User: The target is a winged helix DNA-binding protein from Bacteroidota: MNDSICLMKDVLKAFNEFEKSLLKVHSLSLNEAMLLCMLGEYGKGKGHLSASEIAEITGFTASHTSKVLRSAESRNWISRSLCDQDRRKMHFELTPAGLNKLKQLKGTPVEVPELLKKLL

The starting antibody Fv, with heavy (H:) and light (L:) chains each numbered sequentially, is: VH: QVQLVQSGAEVKKPGASVKVSCKASGYTFTDYFMNWMRQAPGQGLEWMGWIVTDDGGTTYADKFQGRVTFTLDTSISTAYMELSRLRSDDTAVYYCARDESWLIDAAYWGQGTLVTVSS VL: DVVMTQSPLSLPVTLGQPASISCRSSQSLVSAFGINYLHWYLQKPGQSPQLLIYLASDRFSGVPDRFSGSGSGTDFTLKISRVEAEDVGVYYCMQSLELPYTFGQGTKLEIK

Backbone model:
């Protein structure tokens, strides 16, 4: 076993601390926050993204993407609709509640651990 | 059509407080943020902060932190801005402004409320 | 805070001629996803500001196509291809990438 996996403990700890703070202050996971950010920005001109586009951008598996989408949908932050050009594929967009959540994230930033700041 | 109608002009003495109202119509009030800006006479625009209309969460620009309070009355689709401990340099036109989306900020503005602070 | 600097501050223009207004920010306005959070407003005499251009280059609903925006990062330009009498007023750029939102000083456009 190479030592790089064991050295990741501080990185994992930093991510866990960041997500714990995010849950405490804003009541959402990092994956949910990332989904809302993507829909806010990548939806320019279209206003929505498909599940496959979300999976491609995030690098998530289809199963993990579905899990995050169901969680955000149950919170009423996103809604689904059919695209005119692809009636068999669902597309997702922010609701007004999802937009408000994004603005709350911007207005009350969670402290980024020092180890992670160089990447952001 | 989106409309933001603000309360009338006010004259105040230094040390007093002022409360400006912004009544929204033509849309679902709780779906959109309300920003507050101001513009001193003959000068540029300054963002004061915003209020999230569905839960009342506020963000204030540091310059106004501790002196400004944003509130809502959602039953009448109205946002309020209260500025306390007024100084003569708080003389300005105060605006409410609504975003259109995450990407389109401050798209619709109220008509403005002149607040004059003089001794 | 992000400092927004406009030039010129005063812009006399002959009717029917083009006009160009510059806006520079003290730091990049590009988001992590490549979007420039820079907007242009016009405040006509005695009126509140109105949105013209959002995200550097997109015209807001109802804005005539003689208005165009360009630029990226720290340097942005608003152009009017043919100035009309109704274009008189003060033009502001605003950044919304970071809080607090900040405005340029304004450019007063007048007909000579």

Expert: All structures and outcomes here are computed predictions, not measurements.

User: The first round changes L:leucine 99, which rests against the target's Lys106, to tyrosine. How well does this variant bind?

Expert: Probably less well than the start, which remains the parent. No reliable pose emerges, so contacts cannot explain the loss.

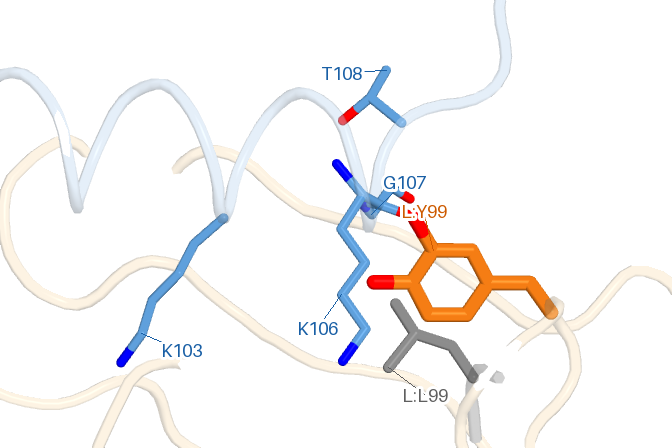
L:leucine 99 to tyrosine, old side chain gray and new orange, with target Lys103, Lys106, Gly107 and Thr108 in blue. Throughout, dashed lines are the polar contacts of just the one model drawn; the text follows the consensus of the predictions, so the two can differ.

User: Next come H:leucine 103 to aspartate, L:serine 96 to threonine and L:leucine 99 to aspartate. The first touches target Lys44, the others Lys106. Is this a step backward?

Expert: Yes, predicted binding worsens. With three edits and an uncertain pose, the cause is unclear.

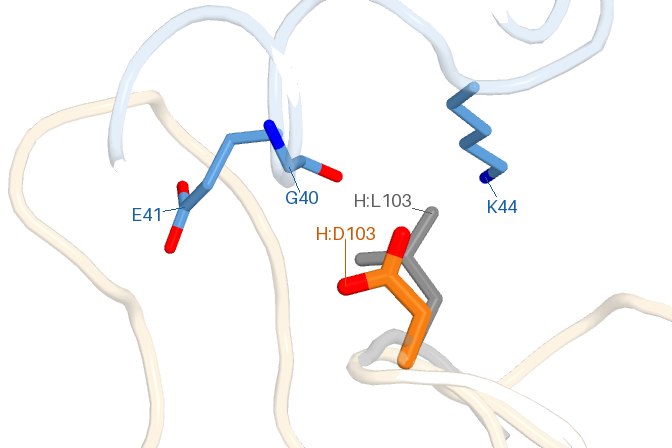
H:leucine 103 to aspartate, overlaid on the parent's pose, near target Gly40, Glu41 and Lys44.

User: L:Ile35 lies against target Glu41. Which binds more tightly, the parent or L:isoleucine 35 to asparagine?

Expert: The variant, by a large predicted margin, and it becomes the parent. Asparagine hydrogen-bonds to both the backbone and side chain of Glu41. An amide probably suits this charged spot better than a hydrocarbon does.

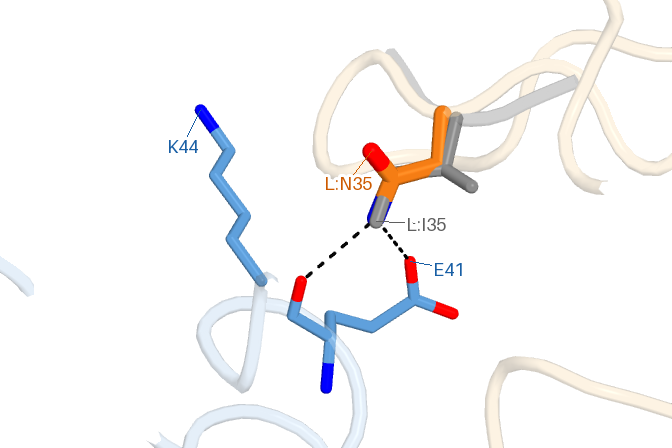
L:isoleucine 35 to asparagine, beside target Glu41 and Lys44.

User: Take H:aspartate 31 to phenylalanine, L:asparagine 35 to histidine and L:leucine 99 to asparagine, at contacts with target Pro96, Glu41 and Lys106 respectively. Is binding kept, gained or lost?

Expert: A large loss is predicted. Histidine keeps one hydrogen bond to Glu41 but misses its backbone, L:Asn99 only grazes Lys106, and H:Phe31 still meets Pro96. Either light-chain edit could contribute, though none of the three is isolated.

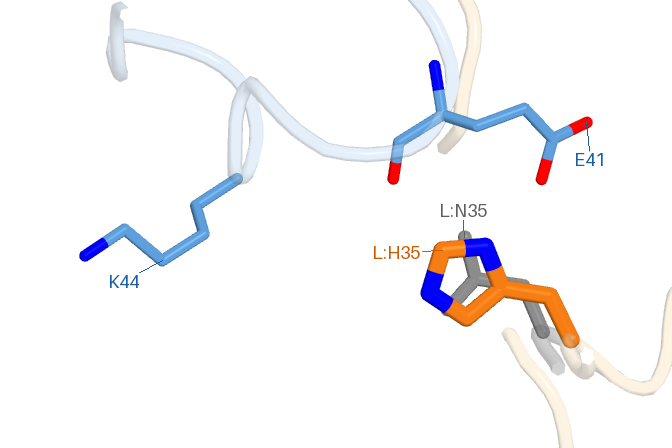
L:asparagine 35 to histidine, beside target Glu41 and Lys44.

User: H:Asp54 hydrogen-bonds to target Asn100. What is the expected effect of H:aspartate 54 to threonine?

Expert: Essentially none is expected, and the parent stays. Threonine hardly reaches Asn100, suggesting that this bond is dispensable.

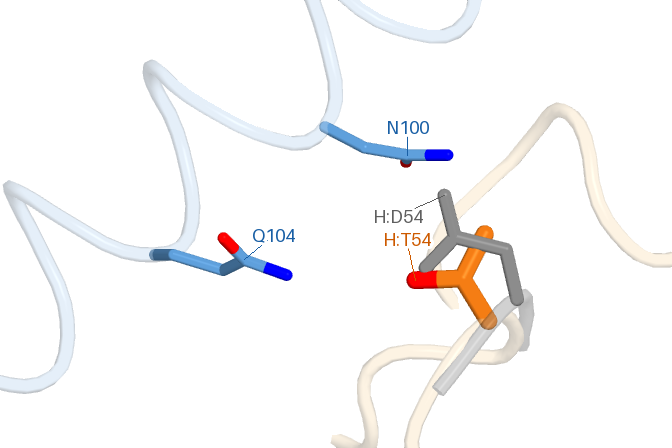
H:aspartate 54 to threonine, near target Asn100 and Gln104.

User: Now H:valine 52 to isoleucine, H:aspartate 55 to asparagine and H:glycine 57 to lysine. The valine touches target Asn100 and Gln104, the aspartate bonds to Gln104, and the glycine has no stable contact. Does it bind more or less avidly?

Expert: More avidly, by prediction, and all three edits carry forward. Isoleucine sits against Asn100, asparagine keeps the Gln104 bond, and lysine adds packing on Gln104. Fuller coverage of that helix may help, but no single edit can take credit.

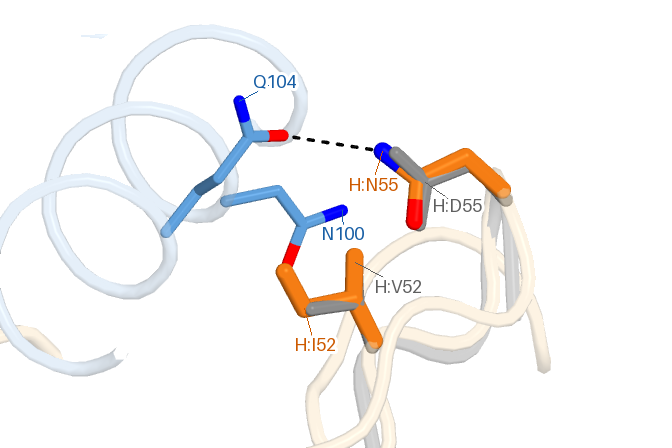
H:valine 52 to isoleucine and H:aspartate 55 to asparagine, with target Asn100 and Gln104.

User: How well does it bind after H:isoleucine 52 to serine, H:lysine 57 to serine and L:leucine 99 to tyrosine? These touch target Asn100, Gln104 and Lys106 respectively.

Expert: Less well than the parent, the prediction says. H:Ser52 hydrogen-bonds to Asn100, but H:Ser57 scarcely meets Gln104. The tyrosine lies against target Lys106 and Gly107, while H:Trp50 loses both, so the new ring may compete for that surface.

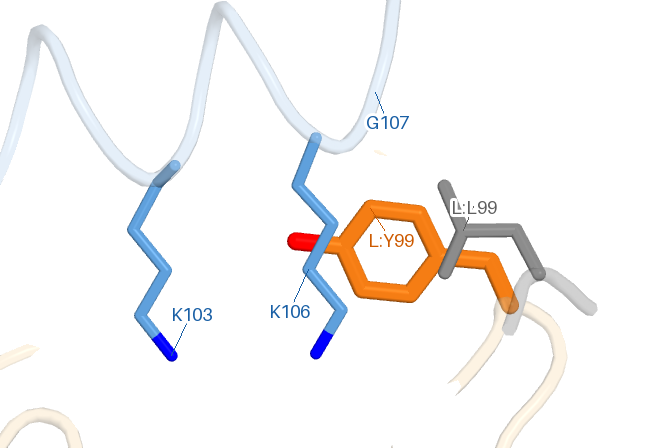
L:leucine 99 to tyrosine, near target Lys103, Lys106 and Gly107.

User: Would H:serine 101 to alanine, L:phenylalanine 33 to methionine and L:tyrosine 37 to phenylalanine be a step backward? On the target, the serine brushes Gly45 and Leu99, the phenylalanine covers Cys37, Met38, Glu41 and Tyr42, and the tyrosine bonds to Glu41.

Expert: Yes, modelled binding worsens. Methionine misses Cys37 and Tyr42, and removing the tyrosine hydroxyl costs a hydrogen bond to Glu41. Either loss could matter.

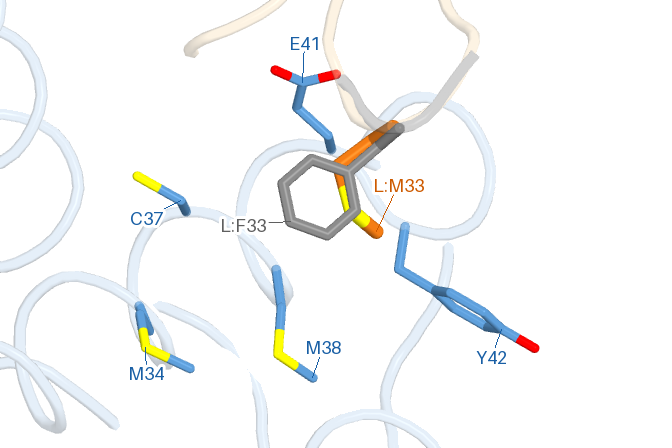
L:phenylalanine 33 to methionine, with target Cys37, Met38, Glu41 and Tyr42.

User: L:Leu97 bonds to target Lys106 through its own backbone. Which binds more tightly, the parent or L:leucine 97 to asparagine?

Expert: Neither; they are predicted to be equivalent, so the parent stays. The backbone bond survives, which probably explains the tolerance.

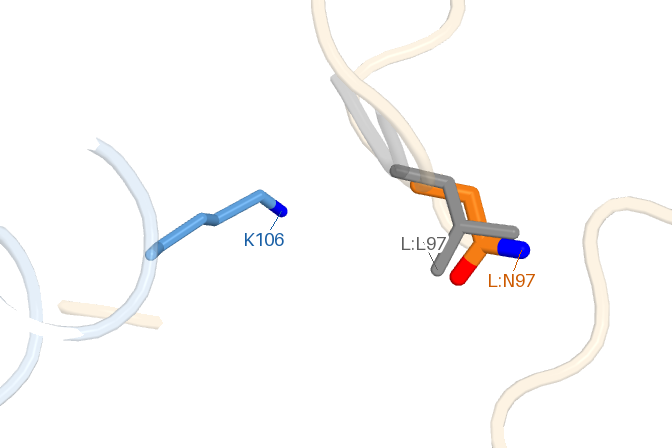
L:leucine 97 to asparagine, beside target Lys106.

User: H:Trp50 spans target Lys103, Lys106 and Gly107. Does H:tryptophan 50 to lysine keep, gain or lose binding?

Expert: It is expected to lose a great deal. There is no dependable pose to inspect, but replacing a broad ring with a positive charge beside two lysines plausibly costs packing and adds repulsion.

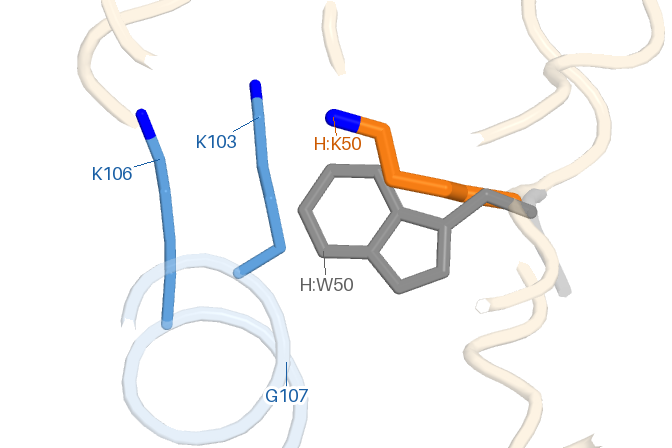
H:tryptophan 50 to lysine, overlaid on the parent's pose, with target Lys103, Lys106 and Gly107.

User: What should H:threonine 59 to valine, L:leucine 99 to tyrosine and L:tyrosine 101 to alanine do? On the target, the threonine bonds to Gly107's backbone, the leucine touches Lys106, and the tyrosine bonds to Lys103.

Expert: They are expected to diminish binding sharply. Both hydrogen bonds vanish, and H:Trp50 again loses Lys106 as L:Tyr99 settles there. The losses may add up, though their shares are unknown.

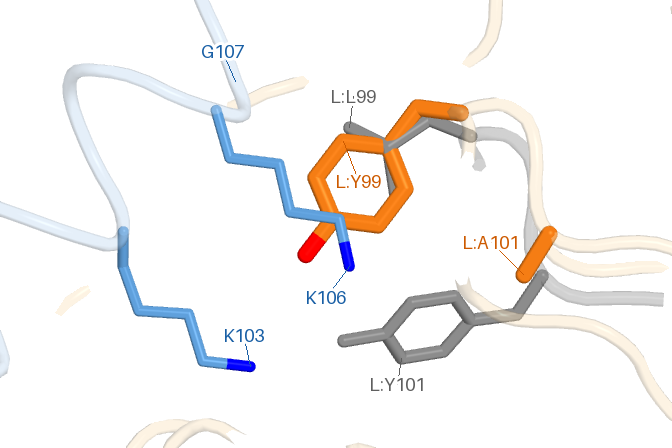
L:leucine 99 to tyrosine and L:tyrosine 101 to alanine, near target Lys103, Lys106 and Gly107.

User: The backbone of H:Thr30 bonds to target Asn100. After H:threonine 30 to leucine, is binding more or less avid?

Expert: Apparently neither; computed binding looks unchanged, and the parent stays. Leucine makes the same backbone bond, so the side chain seems to matter little.

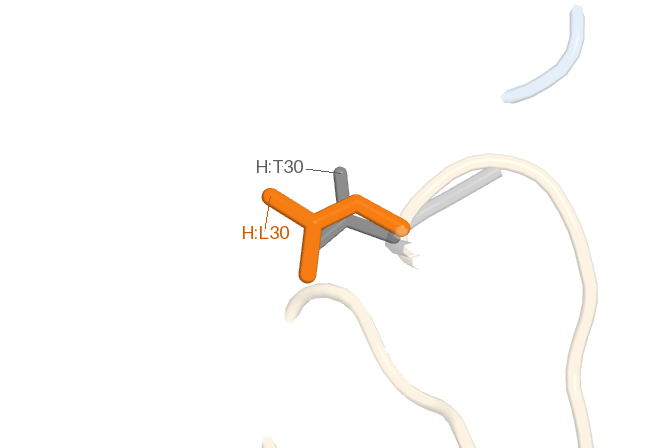
H:threonine 30 to leucine, with no target residue close enough to draw.

User: How does it fare after H:tyrosine 32 to serine, H:lysine 57 to tyrosine and L:phenylalanine 33 to leucine? The first grazes target Asn100, the second touches Gln104, and the third covers Cys37, Met38, Glu41 and Tyr42.

Expert: Probably worse than the parent. Both heavy-chain positions keep their contacts, but leucine, like methionine earlier, misses Cys37 and Tyr42. That hints at a need for the ring, although neither round isolates it.

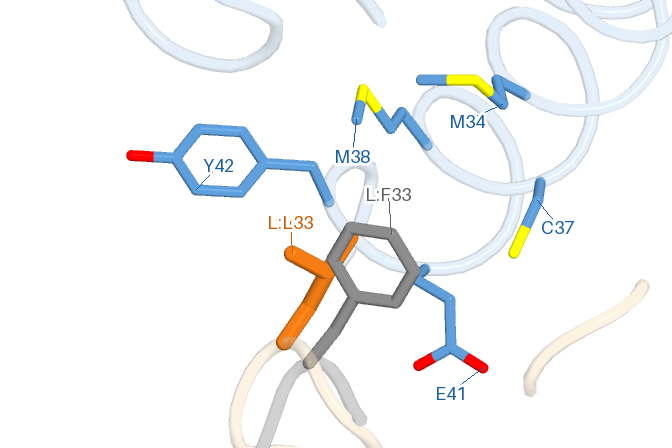
L:phenylalanine 33 to leucine, with target Cys37, Met38, Glu41 and Tyr42.

User: H:Asp31 rests on target Pro96. Would H:aspartate 31 to glutamate be a step backward?

Expert: No, the prediction is more like standing still, and the parent stays. The longer acid still meets Pro96 and apparently adds nothing.

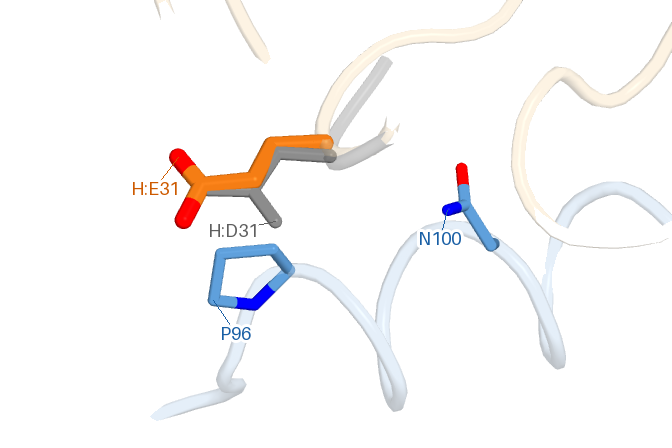
H:aspartate 31 to glutamate, near target Pro96 and Asn100.

User: H:Trp102 touches target Gly40, Leu99, Leu102, Lys103 and Lys106. Which binds more tightly, the parent or H:tryptophan 102 to asparagine?

Expert: Neither, by prediction, so tryptophan stays. Asparagine packs against target Gly40 and Leu99 and hydrogen-bonds to Lys103 and the Gly40 backbone. These polar contacts may offset the lost bulk.

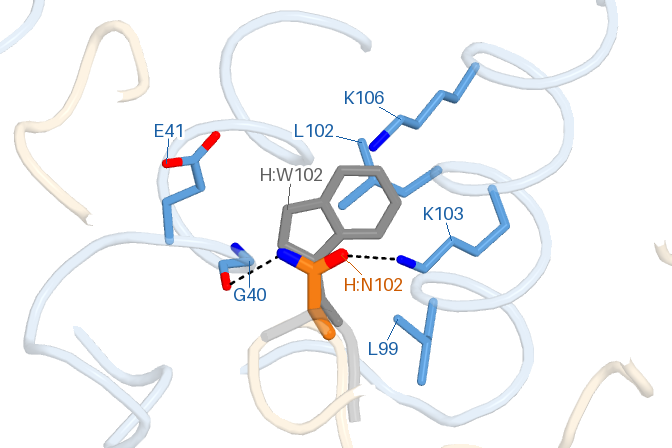
H:tryptophan 102 to asparagine, among target Gly40, Leu99, Leu102, Lys103 and Lys106.

User: H:Phe33 leans on target Lys103. Does H:phenylalanine 33 to leucine keep, gain or lose binding?

Expert: It is predicted to gain, and becomes the parent. Leucine still touches Lys103, while H:Trp102 picks up packing and a hydrogen bond with target Glu41. A smaller side chain may let its neighbors settle, but that bond also appears without benefit after L:leucine 97 to asparagine, so the contacts explain this only partly.

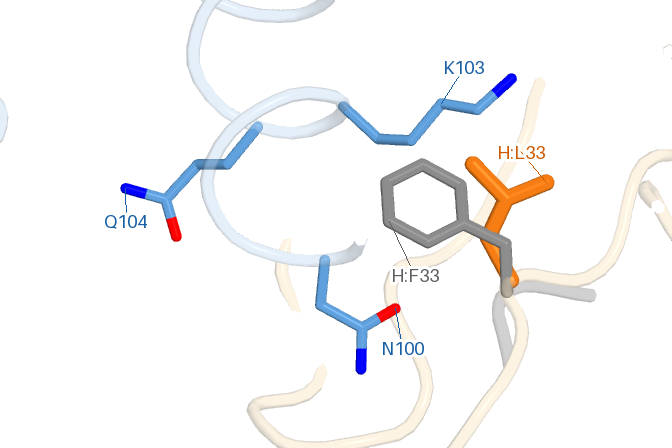
H:phenylalanine 33 to leucine, near target Asn100, Lys103 and Gln104.

User: Which design is best overall?

Expert: This one, predicted to bind far better than the start: VH: QVQLVQSGAEVKKPGASVKVSCKASGYTFTDYLMNWMRQAPGQGLEWMGWIITDNGKTTYADKFQGRVTFTLDTSISTAYMELSRLRSDDTAVYYCARDESWLIDAAYWGQGTLVTVSS VL: DVVMTQSPLSLPVTLGQPASISCRSSQSLVSAFGNNYLHWYLQKPGQSPQLLIYLASDRFSGVPDRFSGSGSGTDFTLKISRVEAEDVGVYYCMQSLELPYTFGQGTKLEIK

It carries L:isoleucine 35 to asparagine, H:valine 52 to isoleucine, H:aspartate 55 to asparagine, H:glycine 57 to lysine and H:phenylalanine 33 to leucine.

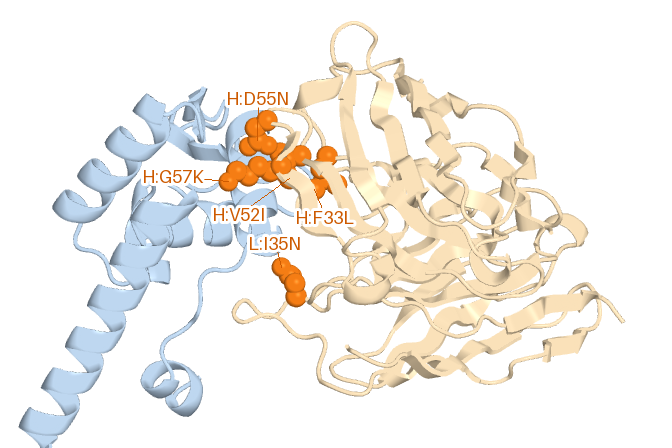
The final complex, target pale blue and binder pale orange, with side chains that differ from the start as orange spheres.

User: What does this target want from a binder?

Expert: Most clearly, the predictions favor hydrogen-bond donors around target Glu41, especially L:Asn35, alongside L:Ser31 and L:Tyr37. They also appear to favor the aromatic L:Phe33 across that helix.

Along target Asn100 to Gly107, they favor the broad ring of H:Trp50, leucine over phenylalanine at H:33, and the combination of H:Ile52, H:Asn55 and H:Lys57. Acids pair with the target's lysines, H:Asp99 and H:Asp105 with Lys103 and L:Asp58 with Lys44, though no round tests them. H:30, H:31, H:54, H:102 and L:97 each tolerate the one substitution tried there alone.

The predictions argue against lysine at H:50 and tyrosine at L:99. Less certainly, since those edits come in groups, they discourage losing the ring at L:33 or the hydrogen-bonding side chains at L:37, H:59 and L:101.